# Antibody Fv mutants against an archaeal thioredoxin

Target, thioredoxin from Archaea: MIPLISPENIKKEERHRVFVWFTSPGCVPCRNLEPVMLRLYYHWRKKVDFLRISVDEYPEFAQENDITSVPTLVYYKDGKEVGRLDGIIKAEDIERLLKA

Starting Fv, numbered sequentially along each chain: VH: QVQLQQSGAELVKPGASVKLSCKASGYNFKLLIIQWVKQRPGQGLEWIGEIFPIFALTNYNQKFKGKATLTVDTSSSTAYMQLSSLTSEDSAVYYCANLNNYSAYWGQGTTLTVSS VL: DVVMTQTPLSLPVSLGDQASISCRSSQSLLSSNGNTALHWYLQKPGQSPKLLIYKVSNRASGVPDRFSGSGSGTDFTLKISRVEAEDLGVYFCSQLSFDPDTFGGGTKLEIK

All structures and outcomes here came from computational prediction, and none was measured in an assay.

## 1. Heavy I54→H, light D99→N

In the heavy I54→H, light D99→N mutant, the predicted interaction was greatly weakened. Heavy I54 in CDR-H2 had grazed target L38, and light D99 in CDR-L3 had formed a salt bridge with target K46. Both replacements were neutral polar residues, but without a reliable model of the complex neither could be blamed. The starting Fv remained the current lead.

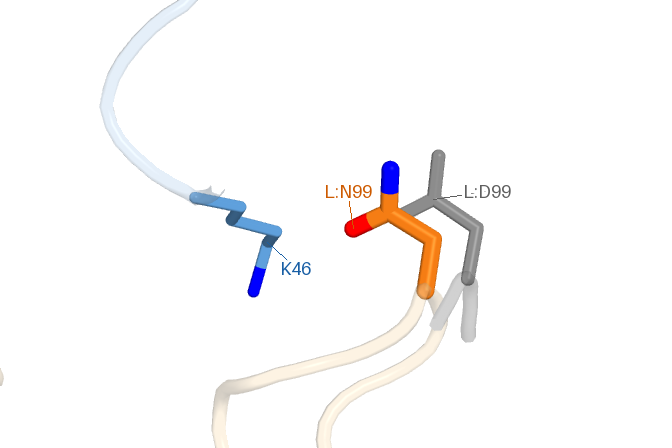
Light D99→N beside target K46, with the old side chain gray, the new one orange and the target blue. These views use one predicted model apiece and draw its polar contacts as dashes; the description keeps to bonds found in a majority of the models.

## 2. Heavy E50→F, light N35→E

Heavy E50→F with light N35→E probably left the Fv binding less tightly, and was dropped. Heavy E50 had hydrogen-bonded to target Y42 and paired with R45, neither of which phenylalanine can do. Light N35 had lain near target D49, where a glutamate might be repelled. No dependable pose emerged to check either idea.

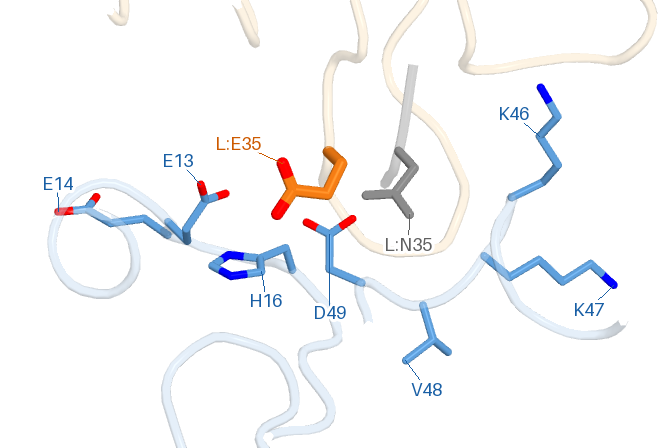
Light N35→E among target residues including H16, K46 and D49.

## 3. Light S97→Y, light D99→A

Against the current lead, light S97→Y with light D99→A sharply lowered predicted affinity and was discarded. Light S97 had brushed target K46, while light D99 had paired with its charge. A bulky ring may have crowded the lysine as the salt bridge disappeared, though the mutant could not be placed confidently.

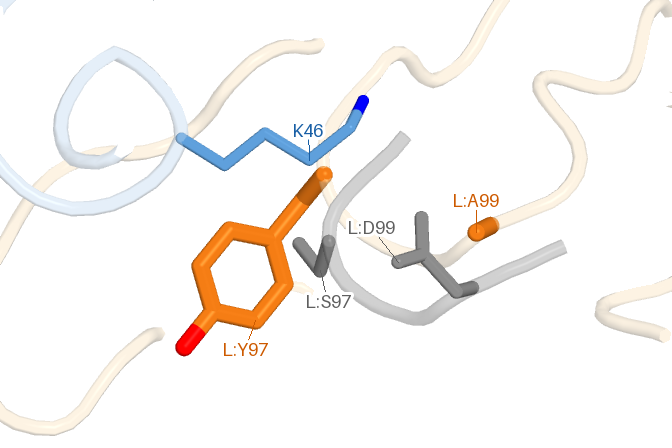
Light S97→Y and D99→A around target K46.

## 4. Heavy F55→Q, heavy T58→S

Heavy F55→Q with heavy T58→S seemed to enhance affinity in the model, and the mutant became the current lead. Heavy F55 had packed against helical target residues P35, L38 and R39, whereas glutamine only skimmed P35 and R39. Heavy position 58 stayed marginal to target Y42.

Elsewhere, heavy I54 gained packing on target P35, and heavy Y102 gained contact with N9 and a hydrogen bond to D49. Heavy I33 lost its packing on target Y42, and heavy E50 its hydrogen bond there. The benefit may have come from this resettling, since the mutated residues' own contacts did not explain it.

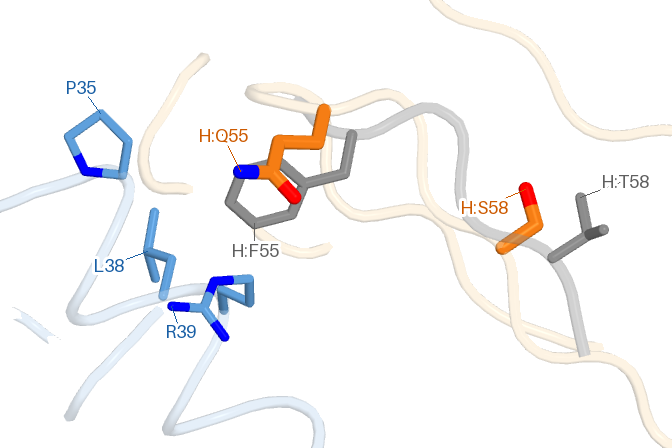
Heavy F55→Q and T58→S with target P35, L38 and R39.

## 5. Heavy Y105→L, light D99→Y

In the heavy Y105→L, light D99→Y mutant, the predicted interaction was preserved, and the lead stood. Leucine lost heavy Y105's packing on target M1. Light Y99 exchanged the salt bridge to target K46 for packing on that lysine and a hydrogen bond to R45. These contacts may have compensated, as may a new hydrogen bond from heavy Y27 to target R52.

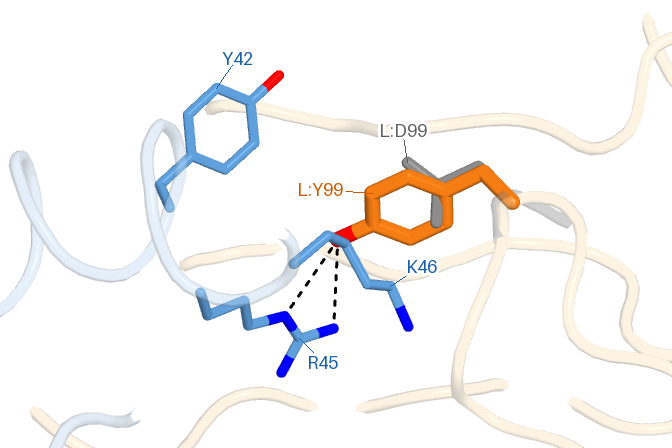
Light D99→Y near target Y42, R45 and K46.

## 6. Heavy N98→R, light G34→Y

Heavy N98→R with light G34→Y was predicted to bind far less tightly and was set aside. Heavy N98 had sat just within reach of target M1, and light G34 in CDR-L1 of R15 and H16. Both mutations added bulk, possibly more than would fit, but no trustworthy pose was available.

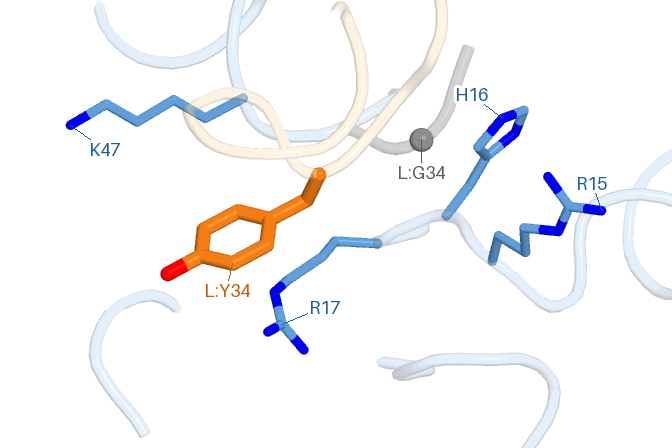
Light G34→Y beside target R15, H16, R17 and K47.

## 7. Heavy Y102→D, light Y54→K

Relative to the current lead, heavy Y102→D with light Y54→K greatly lowered predicted affinity, so neither was kept. Heavy Y102 in CDR-H3 had packed against target P3, I5, N9, D49 and L51 and hydrogen-bonded to D49. Framework residue light Y54 had hydrogen-bonded to target N9. The mutant's pose was uncertain, but aspartate would be expected to forfeit the ring's packing and repel target D49.

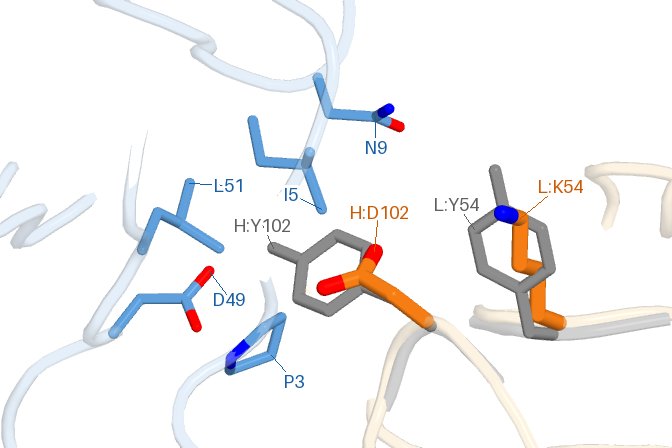
Heavy Y102→D and light Y54→K, laid onto the earlier pose, with target P3, I5, N9, D49 and L51.

## 8. Heavy L31→R, light D99→N

Heavy L31→R with light D99→N seemed to leave computed affinity intact, and the lead was unchanged. Heavy R31 in CDR-H1 kept leucine's packing on target E34 and L38, adding a salt bridge to E34 and a backbone hydrogen bond with M1. Its closeness to positively charged target R52 may have offset those gains.

Light N99 replaced the salt bridge to target K46 with a hydrogen bond and packing. Its tolerance here cast suspicion on heavy I54→H in mutant 1, although the lead had changed since.

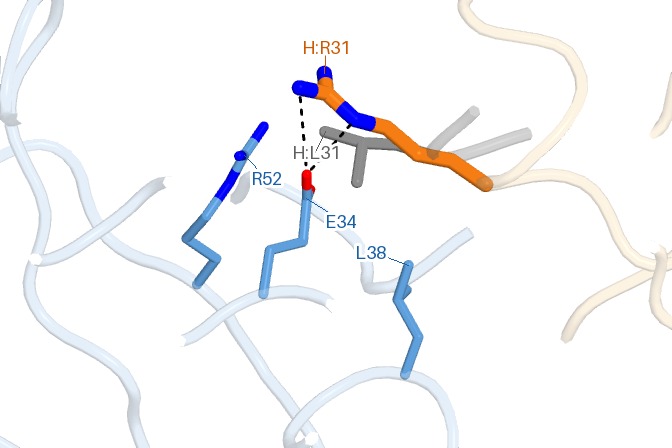
Heavy L31→R with target E34, L38 and R52.

## 9. Heavy L31→Y, heavy S58→T

With heavy L31→Y and heavy S58→T, the modelled interaction was maintained, and neither mutation was adopted. Heavy Y31 packed on target E34, P35 and L38 and hydrogen-bonded to the backbone of target M1 and R31. Heavy position 31 thus appeared to accept varied large side chains that still reached target L38. The restored threonine, like serine, hardly met target Y42.

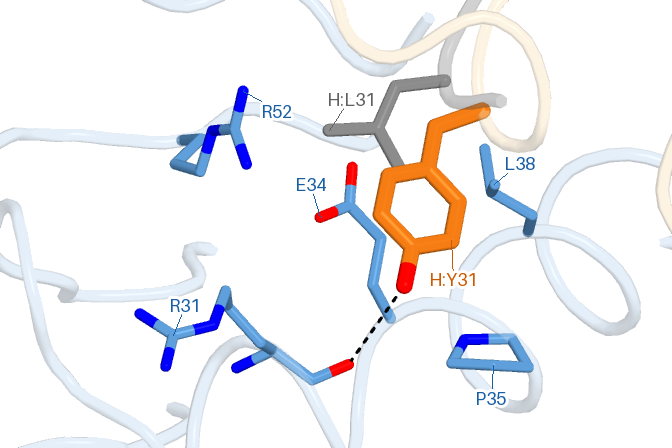
Heavy L31→Y among target R31, E34, P35, L38 and R52.

## 10. Light N35→Y, light D101→K

Light N35→Y with light D101→K probably left the Fv binding far more weakly, and was rejected. Light N35 had hydrogen-bonded to target D49, and light D101 had formed a salt bridge with target K46. The charge reversal would set lysine against lysine, a plausible cause, though no confident pose was found and the tyrosine may have contributed.

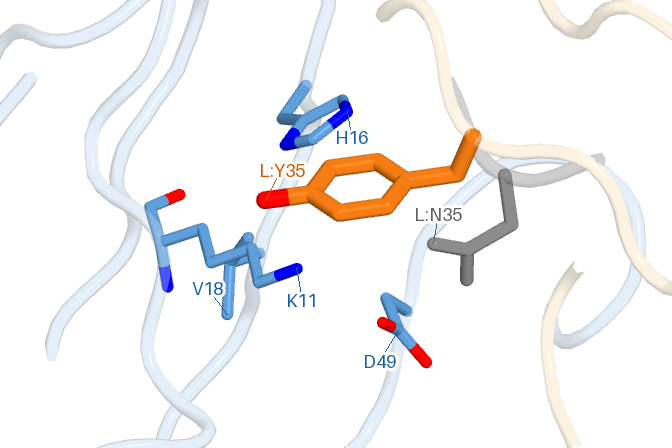
Light N35→Y, laid onto the earlier pose, near target K11, H16, V18 and D49.

## 11. Heavy S58→T, heavy N100→D

Heavy S58→T with heavy N100→D kept predicted affinity at the level of the current lead, which stayed in place. Heavy N100 in CDR-H3 had lightly touched target M1, P3 and Y41, while aspartate found no stable partner. Heavy position 58 again mattered little to the contacts. The pose shifted, gaining contacts to target Y42 and R45 and shedding others to E34, P35 and P3, apparently an even trade.

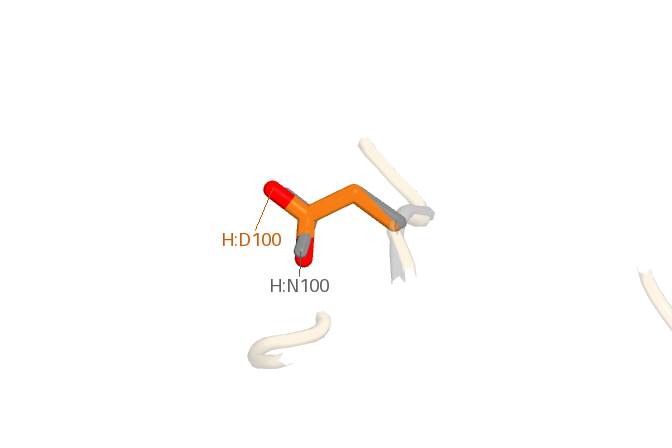
Heavy N100→D, with the old binder laid onto the new pose and no target residue close enough to draw.

## 12. Heavy Y27→R, light N33→L

Heavy Y27→R with light N33→L appeared to leave predicted affinity unchanged and was not carried forward. Heavy R27 still packed on target M1 but approached the like charge of R52. Light L33 in CDR-L1 lost asparagine's hydrogen bonds to the backbone of target R17, R45 and K47, yet kept packing on K46, K47 and V48 and reached D49. Light S32 picked up a backbone bond to target R17, perhaps covering part of the loss.

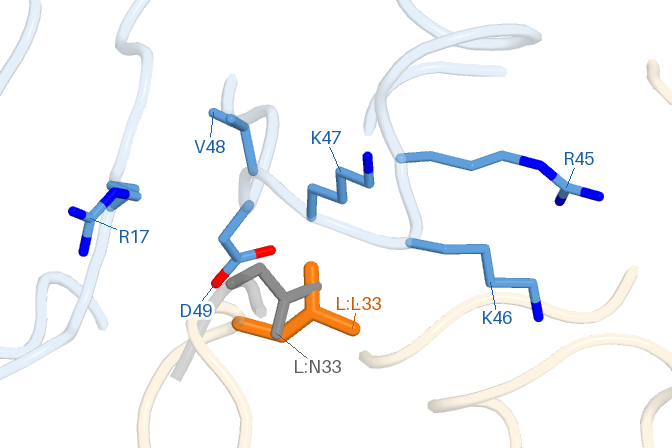
Light N33→L against target R17 and the stretch from R45 to D49.

## 13. Heavy I33→Y, heavy I54→Y

In the heavy I33→Y, heavy I54→Y mutant, the predicted interaction was severely weakened, and the lead was retained. Heavy I33 had packed on target Y41 and heavy I54 on P35. Aromatic rings may have been too large against this helical face, but the complex was too uncertain to show it.

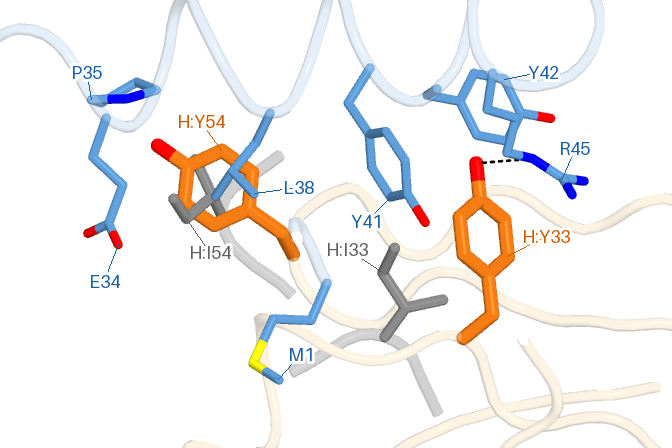
Heavy I33→Y and I54→Y with target residues including P35, L38, Y41 and Y42.

## 14. Light N33→Y, light A37→L

Light N33→Y with light A37→L was predicted to bind more tightly and became the current lead. Light Y33 gave up asparagine's bonds to the target backbone and packed on R17, W44, K47 and V48. Light L37 reached target K46, where alanine had made no lasting contact. Nonpolar packing against tryptophan and the long basic side chains plausibly helped, though neither mutation was tested alone. The pose also shifted toward target Y42 and R45, much as in mutant 11, which had gained nothing overall.

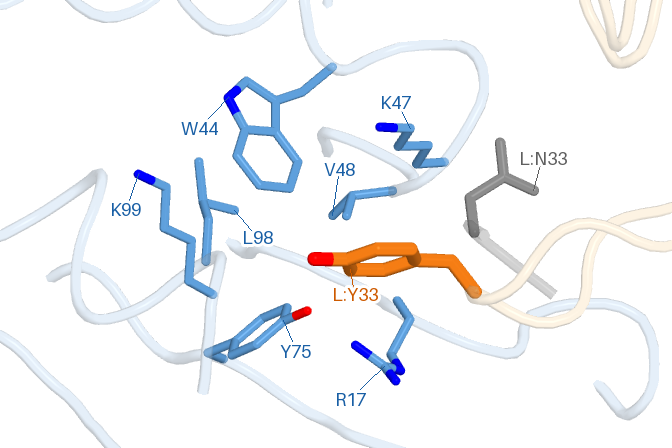
Light N33→Y, with the old binder laid onto the new pose, near target residues including R17, W44, K47 and V48.

## 15. Heavy N59→Q, light G34→Y

Compared with the current lead, heavy N59→Q with light G34→Y steeply lowered predicted affinity and was abandoned. Heavy position 59 remained peripheral to target Y42. The backbone of light G34 had hydrogen-bonded to target H16; tyrosine instead packed on K46 and K47, and light Y33 lost target W44. Despite new contacts elsewhere, this echoed mutant 6 and suggested that the loop needed glycine's small size or flexibility.

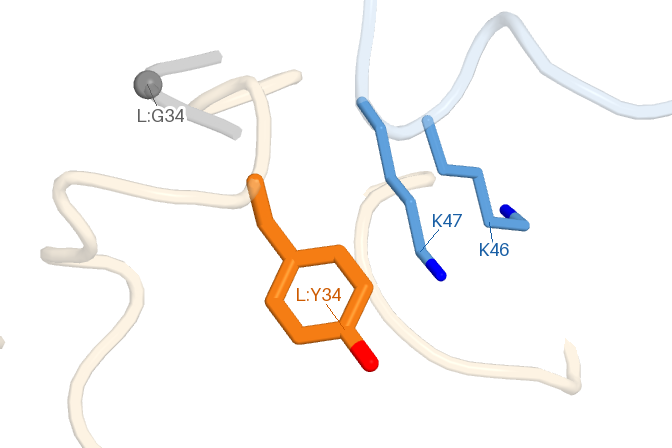
Light G34→Y, with the old binder laid onto the new pose, beside target K46 and K47.

## 16. Heavy N100→E, light L96→E

Heavy N100→E with light L96→E seemed to enhance modelled affinity, giving a new current lead. Heavy N100 had lacked a steady contact, but glutamate packed on target Y41 and hydrogen-bonded to it and to the M1 backbone. Its extra length may explain why it reached partners that aspartate had missed on an earlier lead.

Light E96 traded leucine's backbone hydrogen bond to target K46 for packing and a salt bridge. Heavy L31 and N101 also gained bonds to the target M1 backbone, while heavy Y102 lost contacts with E14 and D49. Either glutamate, or both, could have supplied the gain.

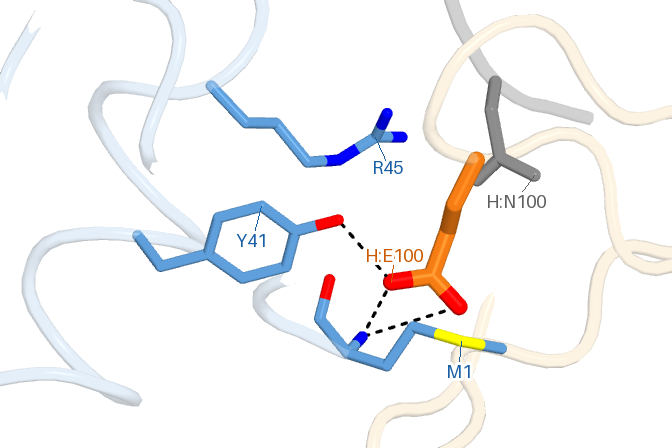
Heavy N100→E with target M1, Y41 and R45.

## 17. Heavy E100→Y, light N58→R

In the heavy E100→Y, light N58→R mutant, the predicted interaction was much weakened, and both mutations were dropped. Heavy Y100 packed on target R45 and K46 and bonded to Y41 through backbone, but the hydrogen bonds to target M1 from heavy positions 31, 100 and 101 vanished. Light R58 in CDR-L2 turned packing on target E14 into a salt bridge, while nearing the like charge of R15. Losing the hold on the target's N-terminus was a likely cost, possibly compounded by that repulsion.

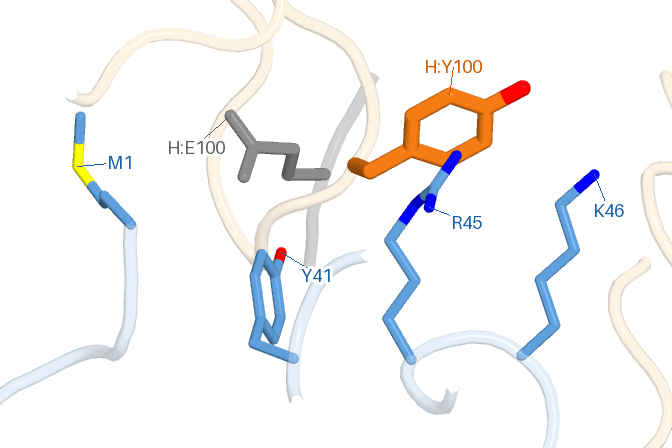
Heavy E100→Y near target M1, Y41, R45 and K46.

## The final design and what the target wants

Mutant 16 was the best overall, with a confidently modelled interface and far better predicted binding than the start. It carried heavy F55→Q, T58→S and N100→E, and light N33→Y, A37→L and L96→E.

Final sequence: VH: QVQLQQSGAELVKPGASVKLSCKASGYNFKLLIIQWVKQRPGQGLEWIGEIFPIQALSNYNQKFKGKATLTVDTSSSTAYMQLSSLTSEDSAVYYCANLENYSAYWGQGTTLTVSS VL: DVVMTQTPLSLPVSLGDQASISCRSSQSLLSSYGNTLLHWYLQKPGQSPKLLIYKVSNRASGVPDRFSGSGSGTDFTLKISRVEAEDLGVYFCSQESFDPDTFGGGTKLEIK

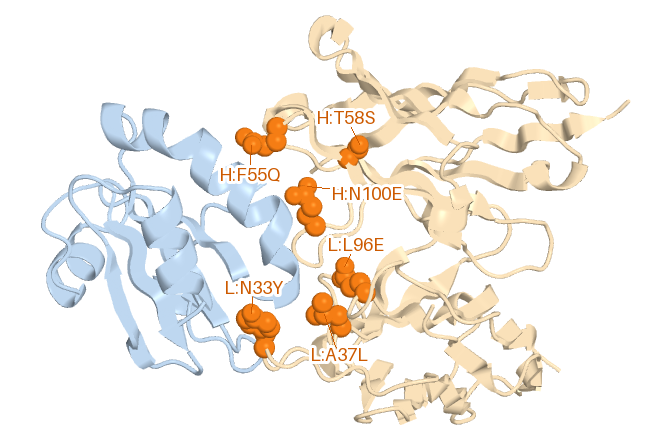
The final complex, with the target pale blue, the binder pale orange and side chains that differ from the start as orange spheres.

The predictions favored surrounding target K46 with acidic side chains at light 96, 99 and 101, although light 99 also tolerated asparagine or tyrosine. They favored an aromatic ring at light 33 against target R17, W44 and K47, alongside leucine at light 37.

On the heavy chain, the preferred design covered target L38 and Y42 with nonpolar L31, I33, F52, I54 and L57, and placed polar Q55 by target P35 and R39. Glutamate at heavy 50 engaged target Y42 and R45, and glutamate at heavy 100 linked target Y41 and M1.

Since mutations came in pairs, what to avoid remained an inference. The predictions disfavored mutants with extra bulk at light 34 or 97, tyrosines at heavy 33 and 54, or a positive charge facing target K46. Mutants that replaced heavy E50, E100 or Y102, or light N35, also fared poorly.